# Mutating a minibinder against an Activator of Hsp90 ATPase homologue

The target is Activator of Hsp90 ATPase homologue 1/2-like C-terminal domain-containing protein.

Target sequence: MAEKTPLHFVFYIAAPPERVWEGFVSAESNRILFMGAELEVDLKPGGSMNWVGPGADGKRVTYVRGEVLQSEPPKRLQYTFALGSSSKISRVTVELVPETEATRVSVTHDQWAEDDDAYASSADGWPRILSRLKTLIETGKTFKPH

Starting binder sequence: GYEGITVEELRKKKEEYATKINLTAEELIEIVRVVNKREGEERKEMIEILNEIMSIAFMYGLFEKIEKIREVFQ

Computed backbone of the complex, before any changes:
């Protein structure tokens, strides 16, 4: 059984932690970042955290499903993560630490099951979506996805 | 391309997409066109697999291409 290396991303956003938190969890930010897919979330331990949109035929599809493990706004969010049809579950931890003129953002995506279909796509996708998030927060709009 | 692809072969193709860093809209659209030509239970199973492929594409950040797939689907 091969274990996948945790994914770690650290970067800085020129905004207070409360603003960065909203960027991660608000419906509006997620709609912009994920091109109209909706984040449906109950931000308490045990609450669901699902990214939902129309599938190929227009019917409702859950692209990513999760459960909130910890929610300590504006400091820390931890949730489980699975592709919508997958039985393979991983874990995401977002930590926000205030600095003088920025918020230090840490995203850790770990506890990968062997051969999780989401690993390669997450490794490539996190830097892209986090860069778009940073731009959105700092300028009020963001650039097109790749 | 994909004209004669079976459900099992499409599922295997989905596994390839899980590791394919440089996915393109052209490849995804070609698959949708094949699904458009199928009927019955085969089509239903292929739509489920296509939705799984779209979840992987979602994680790669191919959101505009996901929208285009919906426009091509019949």
């Amino acid at each position: 059984m091969a274990e996948k290396t945790p994914l770690h991303f650290v970067f800085y956003i020129a905004a207070p932690p409360e603003r960065v938190w909203e960027g991660f969890v608000s419906a509006e930010s997620n709609r912009i970042l994920f091109m109209g897919a909706e984040l449906e979330v109950d931000l308490k331990p045990g609450g669901s955290m699902n990214w939902v949109g129309p599938g190929a035929d227009g019917k409702r599809v859950t692209y990513v499903r999760g459960e909130v493990l910890q929610s300590e706004p504006p400091k820390r969010l931890q949730y489980t993560f699975a592709l919508g049809s997958s039985s393979k579950i991983s874990r995401v931890t977002v930590e926000l630490v205030p600095e003088t003129e920025a918020t230090r953002v840490s995203v850790t995506h770990d506890q990968w099951a062997e051969d999780d279909d989401a690993y390669a796509s997450s490794a490539d996708g996190w830097p892209r979506i986090l860069s778009r998030l940073k731009t959105l927060i700092e300028t009020g709009k963001t650039f097109k996805p790749h | 391309g994909y004209e004669g692809i079976t459900v099992e072969e499409l599922r295997k193709k989905k596994e390839e997409y899980a590791t394919k860093i440089n996915l393109t809209a052209e490849e995804l659209i070609e698959i949708v066109r094949v699904v458009n030509k199928r009927e019955g239970e085969e089509r239903k199973e292929m739509i489920e697999i296509l939705n799984e492929i779209m979840s992987i594409a979602f994680m790669y950040g191919l959101f505009e291409k996901i929208e285009k797939i919906r426009e091509v689907f019949q």

All structures and binding changes here are computed predictions, not laboratory observations.

## Trial 1: N51S/F58Y

With N51S/F58Y, the binder's predicted association with the target deteriorates sharply. Both positions are in the binder's third helix. Asn51 hydrogen-bonds to the backbone of target Ala56, while the shorter serine only grazes that area. Phe58 nestles among the target's Phe34, Ala37, Trp51, Tyr63 and Val64, and tyrosine loses Trp51 and Val64. Its hydroxyl may suit this greasy pocket poorly, though either mutation could be responsible.

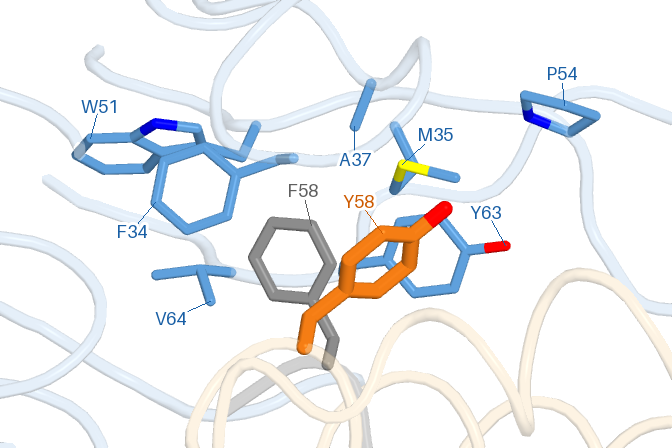
F58Y near target Phe34, Trp51, Tyr63 and Val64, with the old side chain gray, the new one orange and the target's residues blue. Here and below, any dashes link polar atoms that lie close in one sampled model; only those that persist from model to model count as bonds in the text.

## Trial 2: T19L/N51Y

For T19L/N51Y, predicted binding moves downward. Binder loop position 19 only brushes target Ala120, as threonine or leucine. Tyr51 lies against the target's Gly55, Ala56 and Val61 and hydrogen-bonds to Asp57, but gives up the bond to the Ala56 backbone. That bond is now missing from both designs that replace Asn51, which hints that it matters.

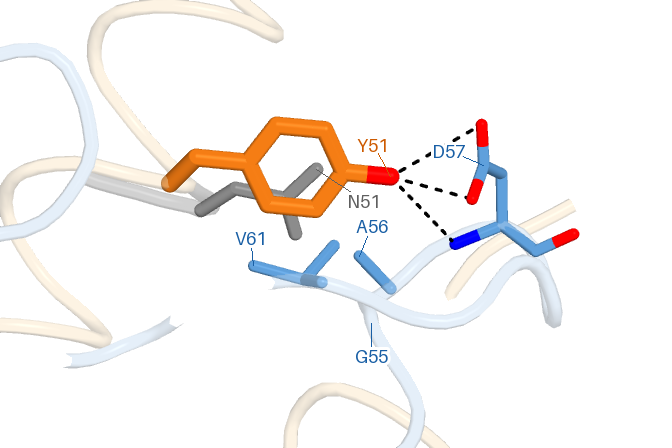
N51Y beside target Gly55, Ala56, Asp57 and Val61.

## Trial 3: A18N

Carrying A18N, the modelled complex appears less stable than the best design so far, still the starting sequence. Ala18, in a binder loop, rests against target Asp117. Asparagine keeps that contact and adds a hydrogen bond, so the contacts don't explain the decline. One possibility is that the bond only replaces those both groups could make with water.

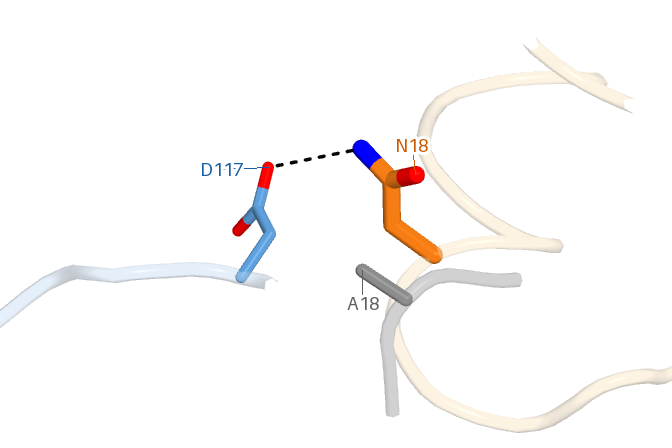
A18N next to target Asp117.

## Trial 4: M54V/I56E

With M54V/I56E, association is predicted to weaken. In the binder's third helix, Met54 covers target Gly55 and Ala56; valine trades Gly55 for Tyr63. Ile56 hardly reaches the target, whereas glutamate meets Leu83 and hydrogen-bonds to Ser121, bringing its negative charge close to target Asp117. That repulsion could be costly, as could valine's modest helix-forming tendency.

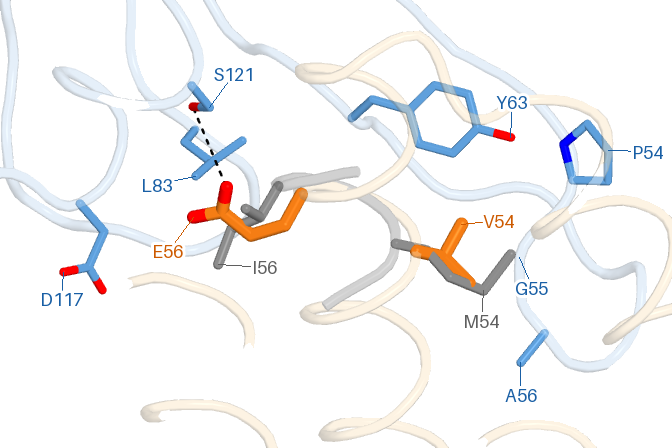
M54V/I56E with target Gly55, Ala56, Tyr63, Leu83, Asp117 and Ser121.

## Trial 5: F63V

F63V sends predicted binding down. Phe63, in the binder's fourth helix, spans a hydrophobic patch made of target Phe34, Met35, Ile129 and Pro145. Valine reaches only Met35 and Pro145. It is nonpolar too, but seems too small to fill the space.

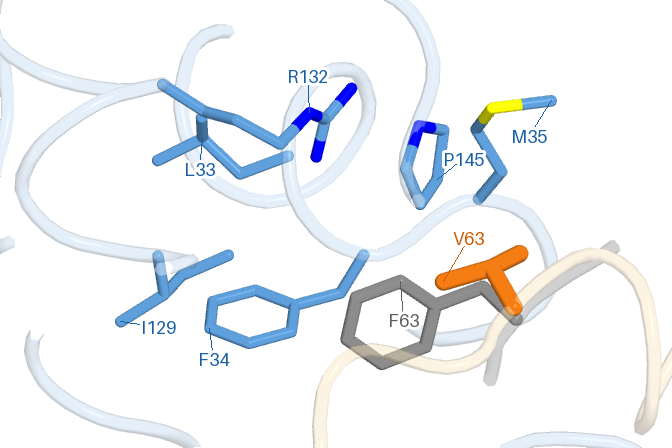
F63V facing target Phe34, Met35, Ile129 and Pro145.

## Trial 6: M54L

With M54L in place, the computed complex looks more stable, and this becomes the best design so far. Leucine keeps methionine's contacts with target Gly55 and Ala56 and adds Tyr63. Elsewhere, binder Asn36 gains a hydrogen bond to the Ala56 backbone and Ile47 settles against Ala56 and Asp57, while Arg70 loses hydrogen bonds.

Valine also reached Tyr63, so that contact is unlikely to be the whole story. Leucine favors helices and is less flexible than methionine, which may help seat this target loop.

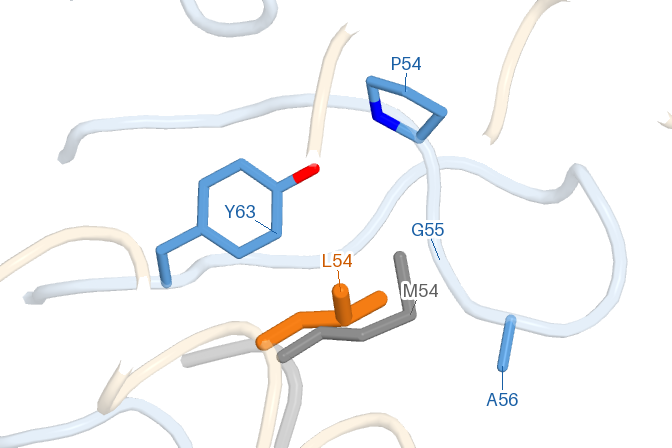
M54L against target Pro54, Gly55, Ala56 and Tyr63.

## Trial 7: S55D/I66L

Adding S55D/I66L to the M54L design weakens the predicted association. Binder Ser55 touches target Tyr63 and Leu83 and hydrogen-bonds to the Tyr63 backbone. Aspartate swaps that bond for new ones to Gly84 and Ser85. In the fourth helix, position 66 contacts target Tyr63 with either side chain. Partly burying a charge at 55 may cost more than the new bonds repay, though Leu66 could also contribute.

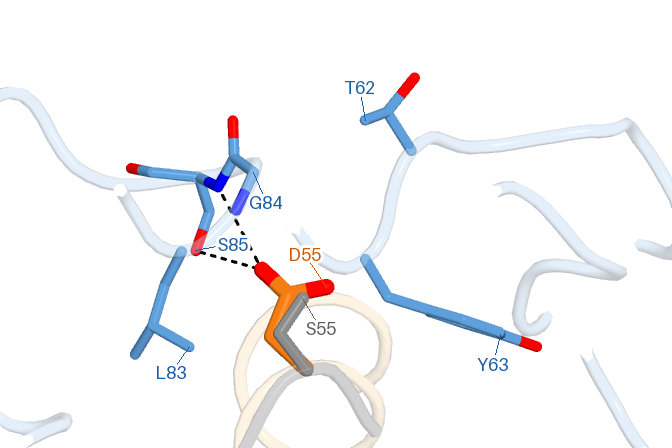
S55D near target Tyr63, Leu83, Gly84 and Ser85.

## Trial 8: Y60Q

Predicted binding falls with Y60Q. At the end of the binder's third helix, Tyr60 lies across target Ser121 and Asp124. Glutamine keeps Ser121 and the binder's backbone hydrogen bond to Arg128, but loses Asp124. A smaller, neutral side chain seems to offer nothing in exchange for the ring's coverage.

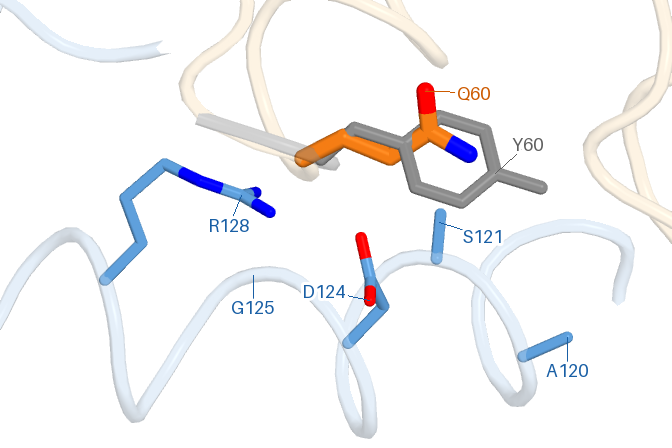
Y60Q beside target Ser121, Asp124 and Arg128.

## Trial 9: E52Q/Y60R

Carrying E52Q/Y60R, the complex is predicted to be more stable than with M54L alone, and both mutations join the best design so far. Binder position 52 only skims target Ser85, before and after. Arg60 keeps the Ser121 contact and the backbone bond to Arg128, and forms a salt bridge with target Asp124, despite sitting near the positive Arg128.

The salt bridge is the likeliest explanation, and it fits the decline when glutamine lost Asp124. Still, E52Q removes a negative charge at the same time, so the credit belongs to the pair.

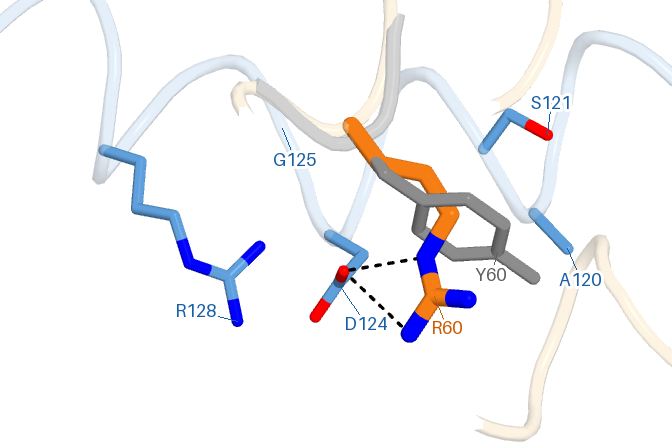
Y60R beside target Ser121, Asp124 and Arg128.

## Trial 10: L62V/F63R

With L62V/F63R, the modelled association deteriorates badly. Binder loop position 62 touches target His146 either way. Arg63, however, loses target Phe34, Ile129 and the backbone hydrogen bond with His146, and comes close to the like-charged Lys144. A charge on this hydrophobic patch is the probable cause, although L62V isn't tested separately.

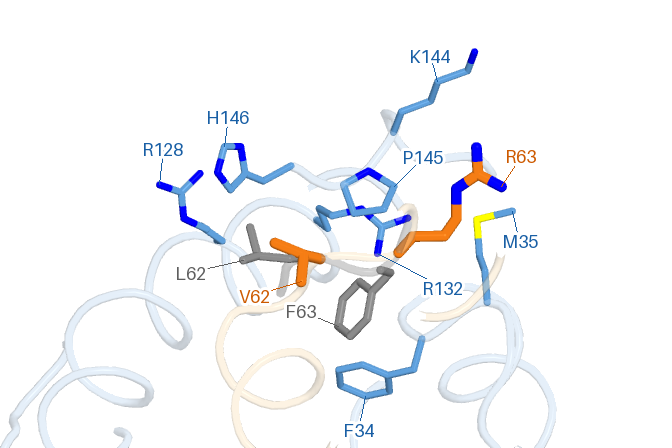
L62V/F63R with target Phe34, Met35, Lys144, Pro145 and His146.

## Trial 11: K14Y/G61M

The predicted direction for K14Y/G61M is downward. Lys14, in the binder's first helix, by now has little contact with target Asp117; tyrosine leans on it and adds a hydrogen bond. Gly61 sits in the loop between the third and fourth helices, and methionine there reaches target Arg128, Ile129, Arg132 and Pro145. These gains come with losses nearby, including binder Arg60's backbone bond to Arg128.

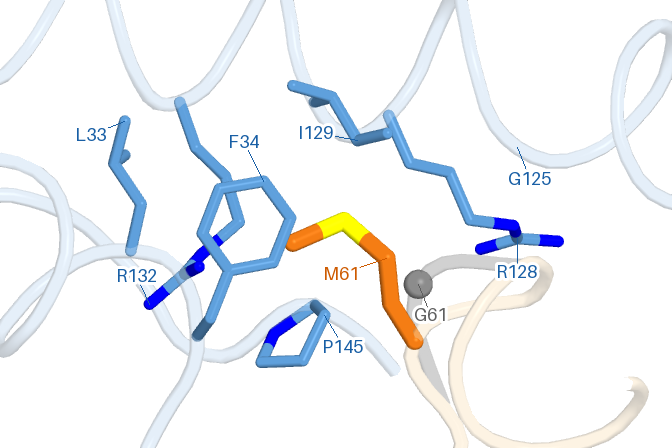
G61M near target Arg128, Ile129, Arg132 and Pro145.

## Trial 12: V32A/S55A

With V32A/S55A, the computed complex appears less stable than the best design so far. Val32, in the binder's second helix, touches target Ala56, while alanine makes no lasting contact. Ala55 keeps target Leu83 but loses Tyr63. Binder Asn36 and Ile47 also let go of Ala56, suggesting a looser hold on that loop.

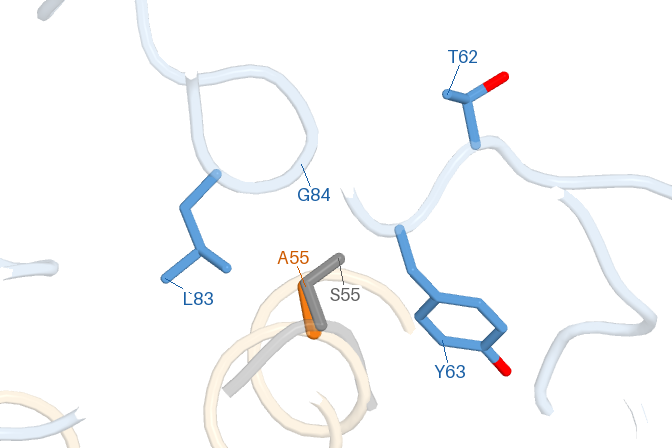
S55A near target Tyr63 and Leu83.

## Trial 13: T19E/I69V

T19E/I69V is predicted to weaken association. Binder position 19 remains at the fringe, near target Ala120. In the fourth helix, Ile69 rests on target Pro54, and the shorter valine loses that contact, as does binder Ile66. Poorer cover of the proline is a plausible cause, though the new charge at 19 may also count.

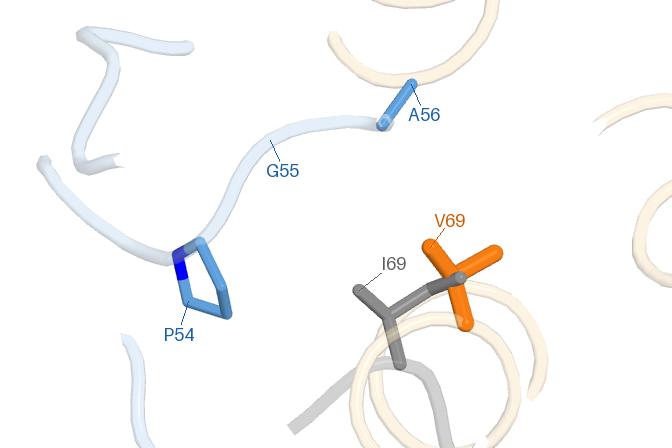
I69V beside target Pro54, Gly55 and Ala56.

## Trial 14: F63W

F63W lowers predicted binding. Tryptophan keeps phenylalanine's hydrophobic partners and extends to target Arg128 and Arg132, but the backbone hydrogen bond with His146 disappears. The larger ring may nudge the binder out of position. With valine and tryptophan each faring worse alone, this site appears selective about size.

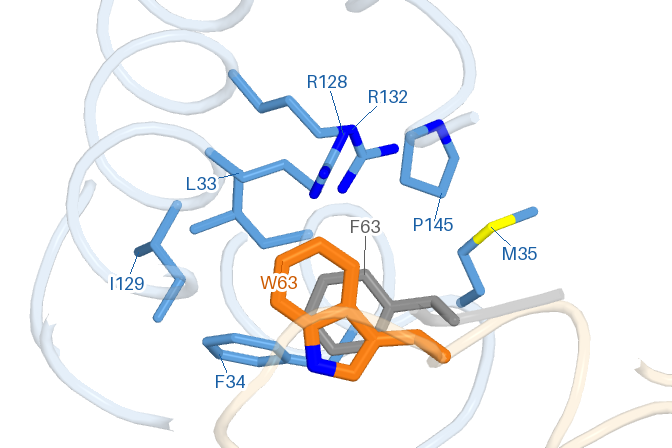
F63W among target Phe34, Met35, Arg128, Ile129, Arg132 and Pro145.

## Trial 15: K14Y

Carrying only K14Y, the complex again looks less stable in the model than the best design so far. Binder Tyr14 contacts and hydrogen-bonds to target Asp117, as before. The contacts give no clear reason for the decline, but lysine's positive charge may complement that aspartate even from a distance.

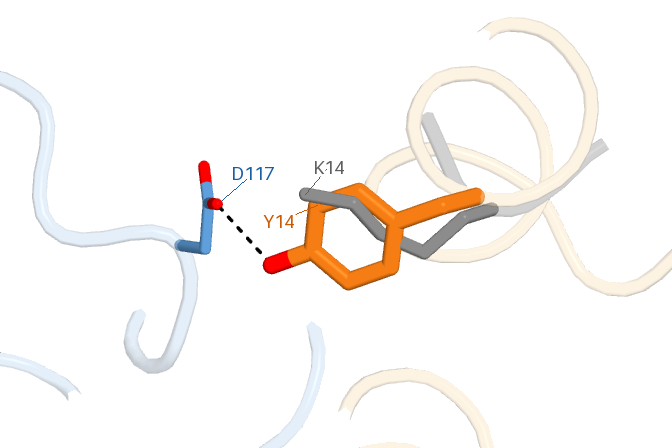
K14Y next to target Asp117.

## Trial 16: A18L/I56S

With A18L/I56S, predicted association drops steeply. Binder Leu18 stays only loosely in touch with target Asp117 and Ala120, and Ser56 gains a hydrogen bond to target Ser121. These small contact changes don't explain so large a loss. Replacing a hydrophobic helix residue with serine might unsettle the binder's own fold.

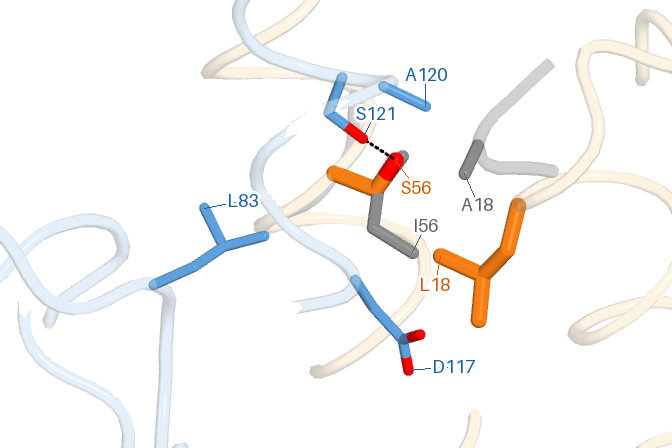
A18L/I56S with target Leu83, Asp117, Ala120 and Ser121.

## Trial 17: G61M

G61M by itself takes predicted binding downward. Where glycine only skirts the target, methionine meets Phe34, Arg128, Ile129, Arg132 and Pro145. But binder Phe63 loses Ile129, and Arg60's backbone bond shifts from Arg128 to His146. Methionine may crowd its neighbors, or the turn may need glycine's backbone freedom. Each half of K14Y/G61M thus fares worse alone.

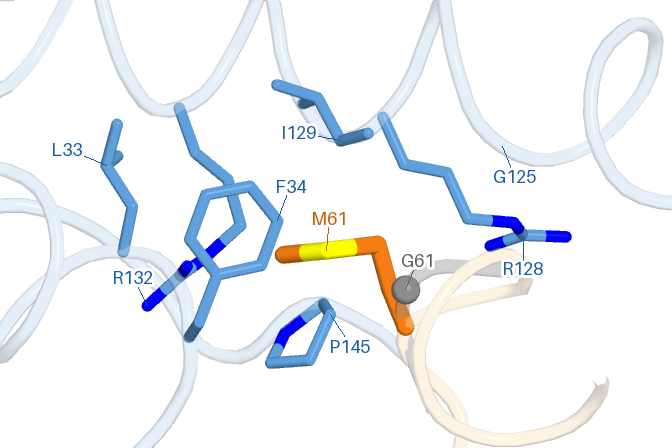
G61M near target Phe34, Arg128, Ile129, Arg132 and Pro145.

## Trial 18: L54H/F73L

With L54H/F73L, the modelled complex appears far less stable than the best design so far. Binder His54 still touches target Gly55 and Ala56, and reaches Tyr63, but is more polar than leucine. Near the binder's C-terminus, Leu73 keeps target Ala56 and Asp57 but loses Gly58. Binder Ile66 and Ile69 also part from target Pro54, so the pair seems to disturb the fit around this whole loop.

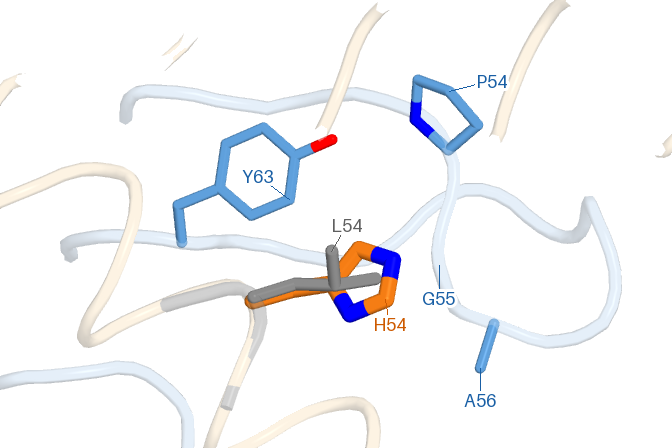
L54H against target Pro54, Gly55, Ala56 and Tyr63.

## Trial 19: N51V/F58E

N51V/F58E makes the predicted association much worse, and the binder can no longer be placed reliably on the target. Valine cannot make binder Asn51's side-chain hydrogen bond to target Ala56, and glutamate puts a charge where Phe58 filled a hydrophobic pocket. Either could do damage, but without a trustworthy structure these remain chemical inferences.

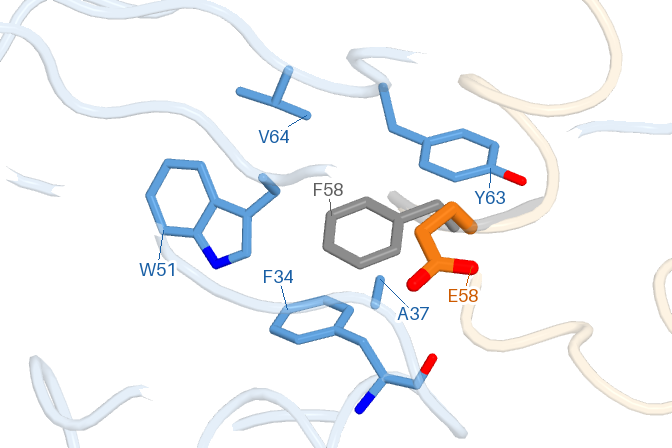
F58E with target Phe34, Ala37, Trp51, Tyr63 and Val64.

## The resulting design

The overall best design carries E52Q/M54L/Y60R. It is predicted to bind far better than the starting sequence, with a confidently modelled interface.

Final binder sequence: GYEGITVEELRKKKEEYATKINLTAEELIEIVRVVNKREGEERKEMIEILNQILSIAFMRGLFEKIEKIREVFQ

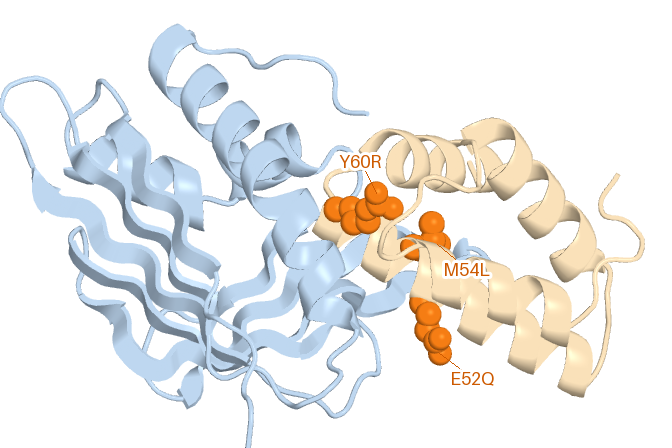
The whole final complex, with the target pale blue, the binder pale orange and the side chains that differ from the start as orange spheres.

## What this target wants from a binder

The predictions favor a hydrophobic center built on the binder's third and fourth helices. Phe58 fills the pocket around target Phe34, Trp51 and Val64, Met59 lies against target Phe81, Leu83 and Trp126, and Phe63 covers target Phe34, Met35, Ile129 and Pro145. Phenylalanine is the best-supported choice at 63. It also looks preferable at 58, although that position only changes together with 51.

The target loop from Pro54 to Gly58 appears to want close nonpolar cover, from binder Leu54 together with Val32, Ile47, Leu50, Ile66, Ile69 and Phe73. Binder Asn36 and Asn51 supply hydrogen bonds to that loop's backbone at Ala56. Elsewhere the predictions favor a small, neutral serine at binder position 55, glycine at 61, and arginine at 60 facing target Asp124, accompanied by Gln52.

They argue against charges at binder positions 58 and 63, an acidic side chain near target Asp117, and trimming the residues around the Ala56 loop. They also discourage adding contacts for their own sake: A18N, K14Y, G61M and F63W each add interactions with the target, and each lowers predicted binding.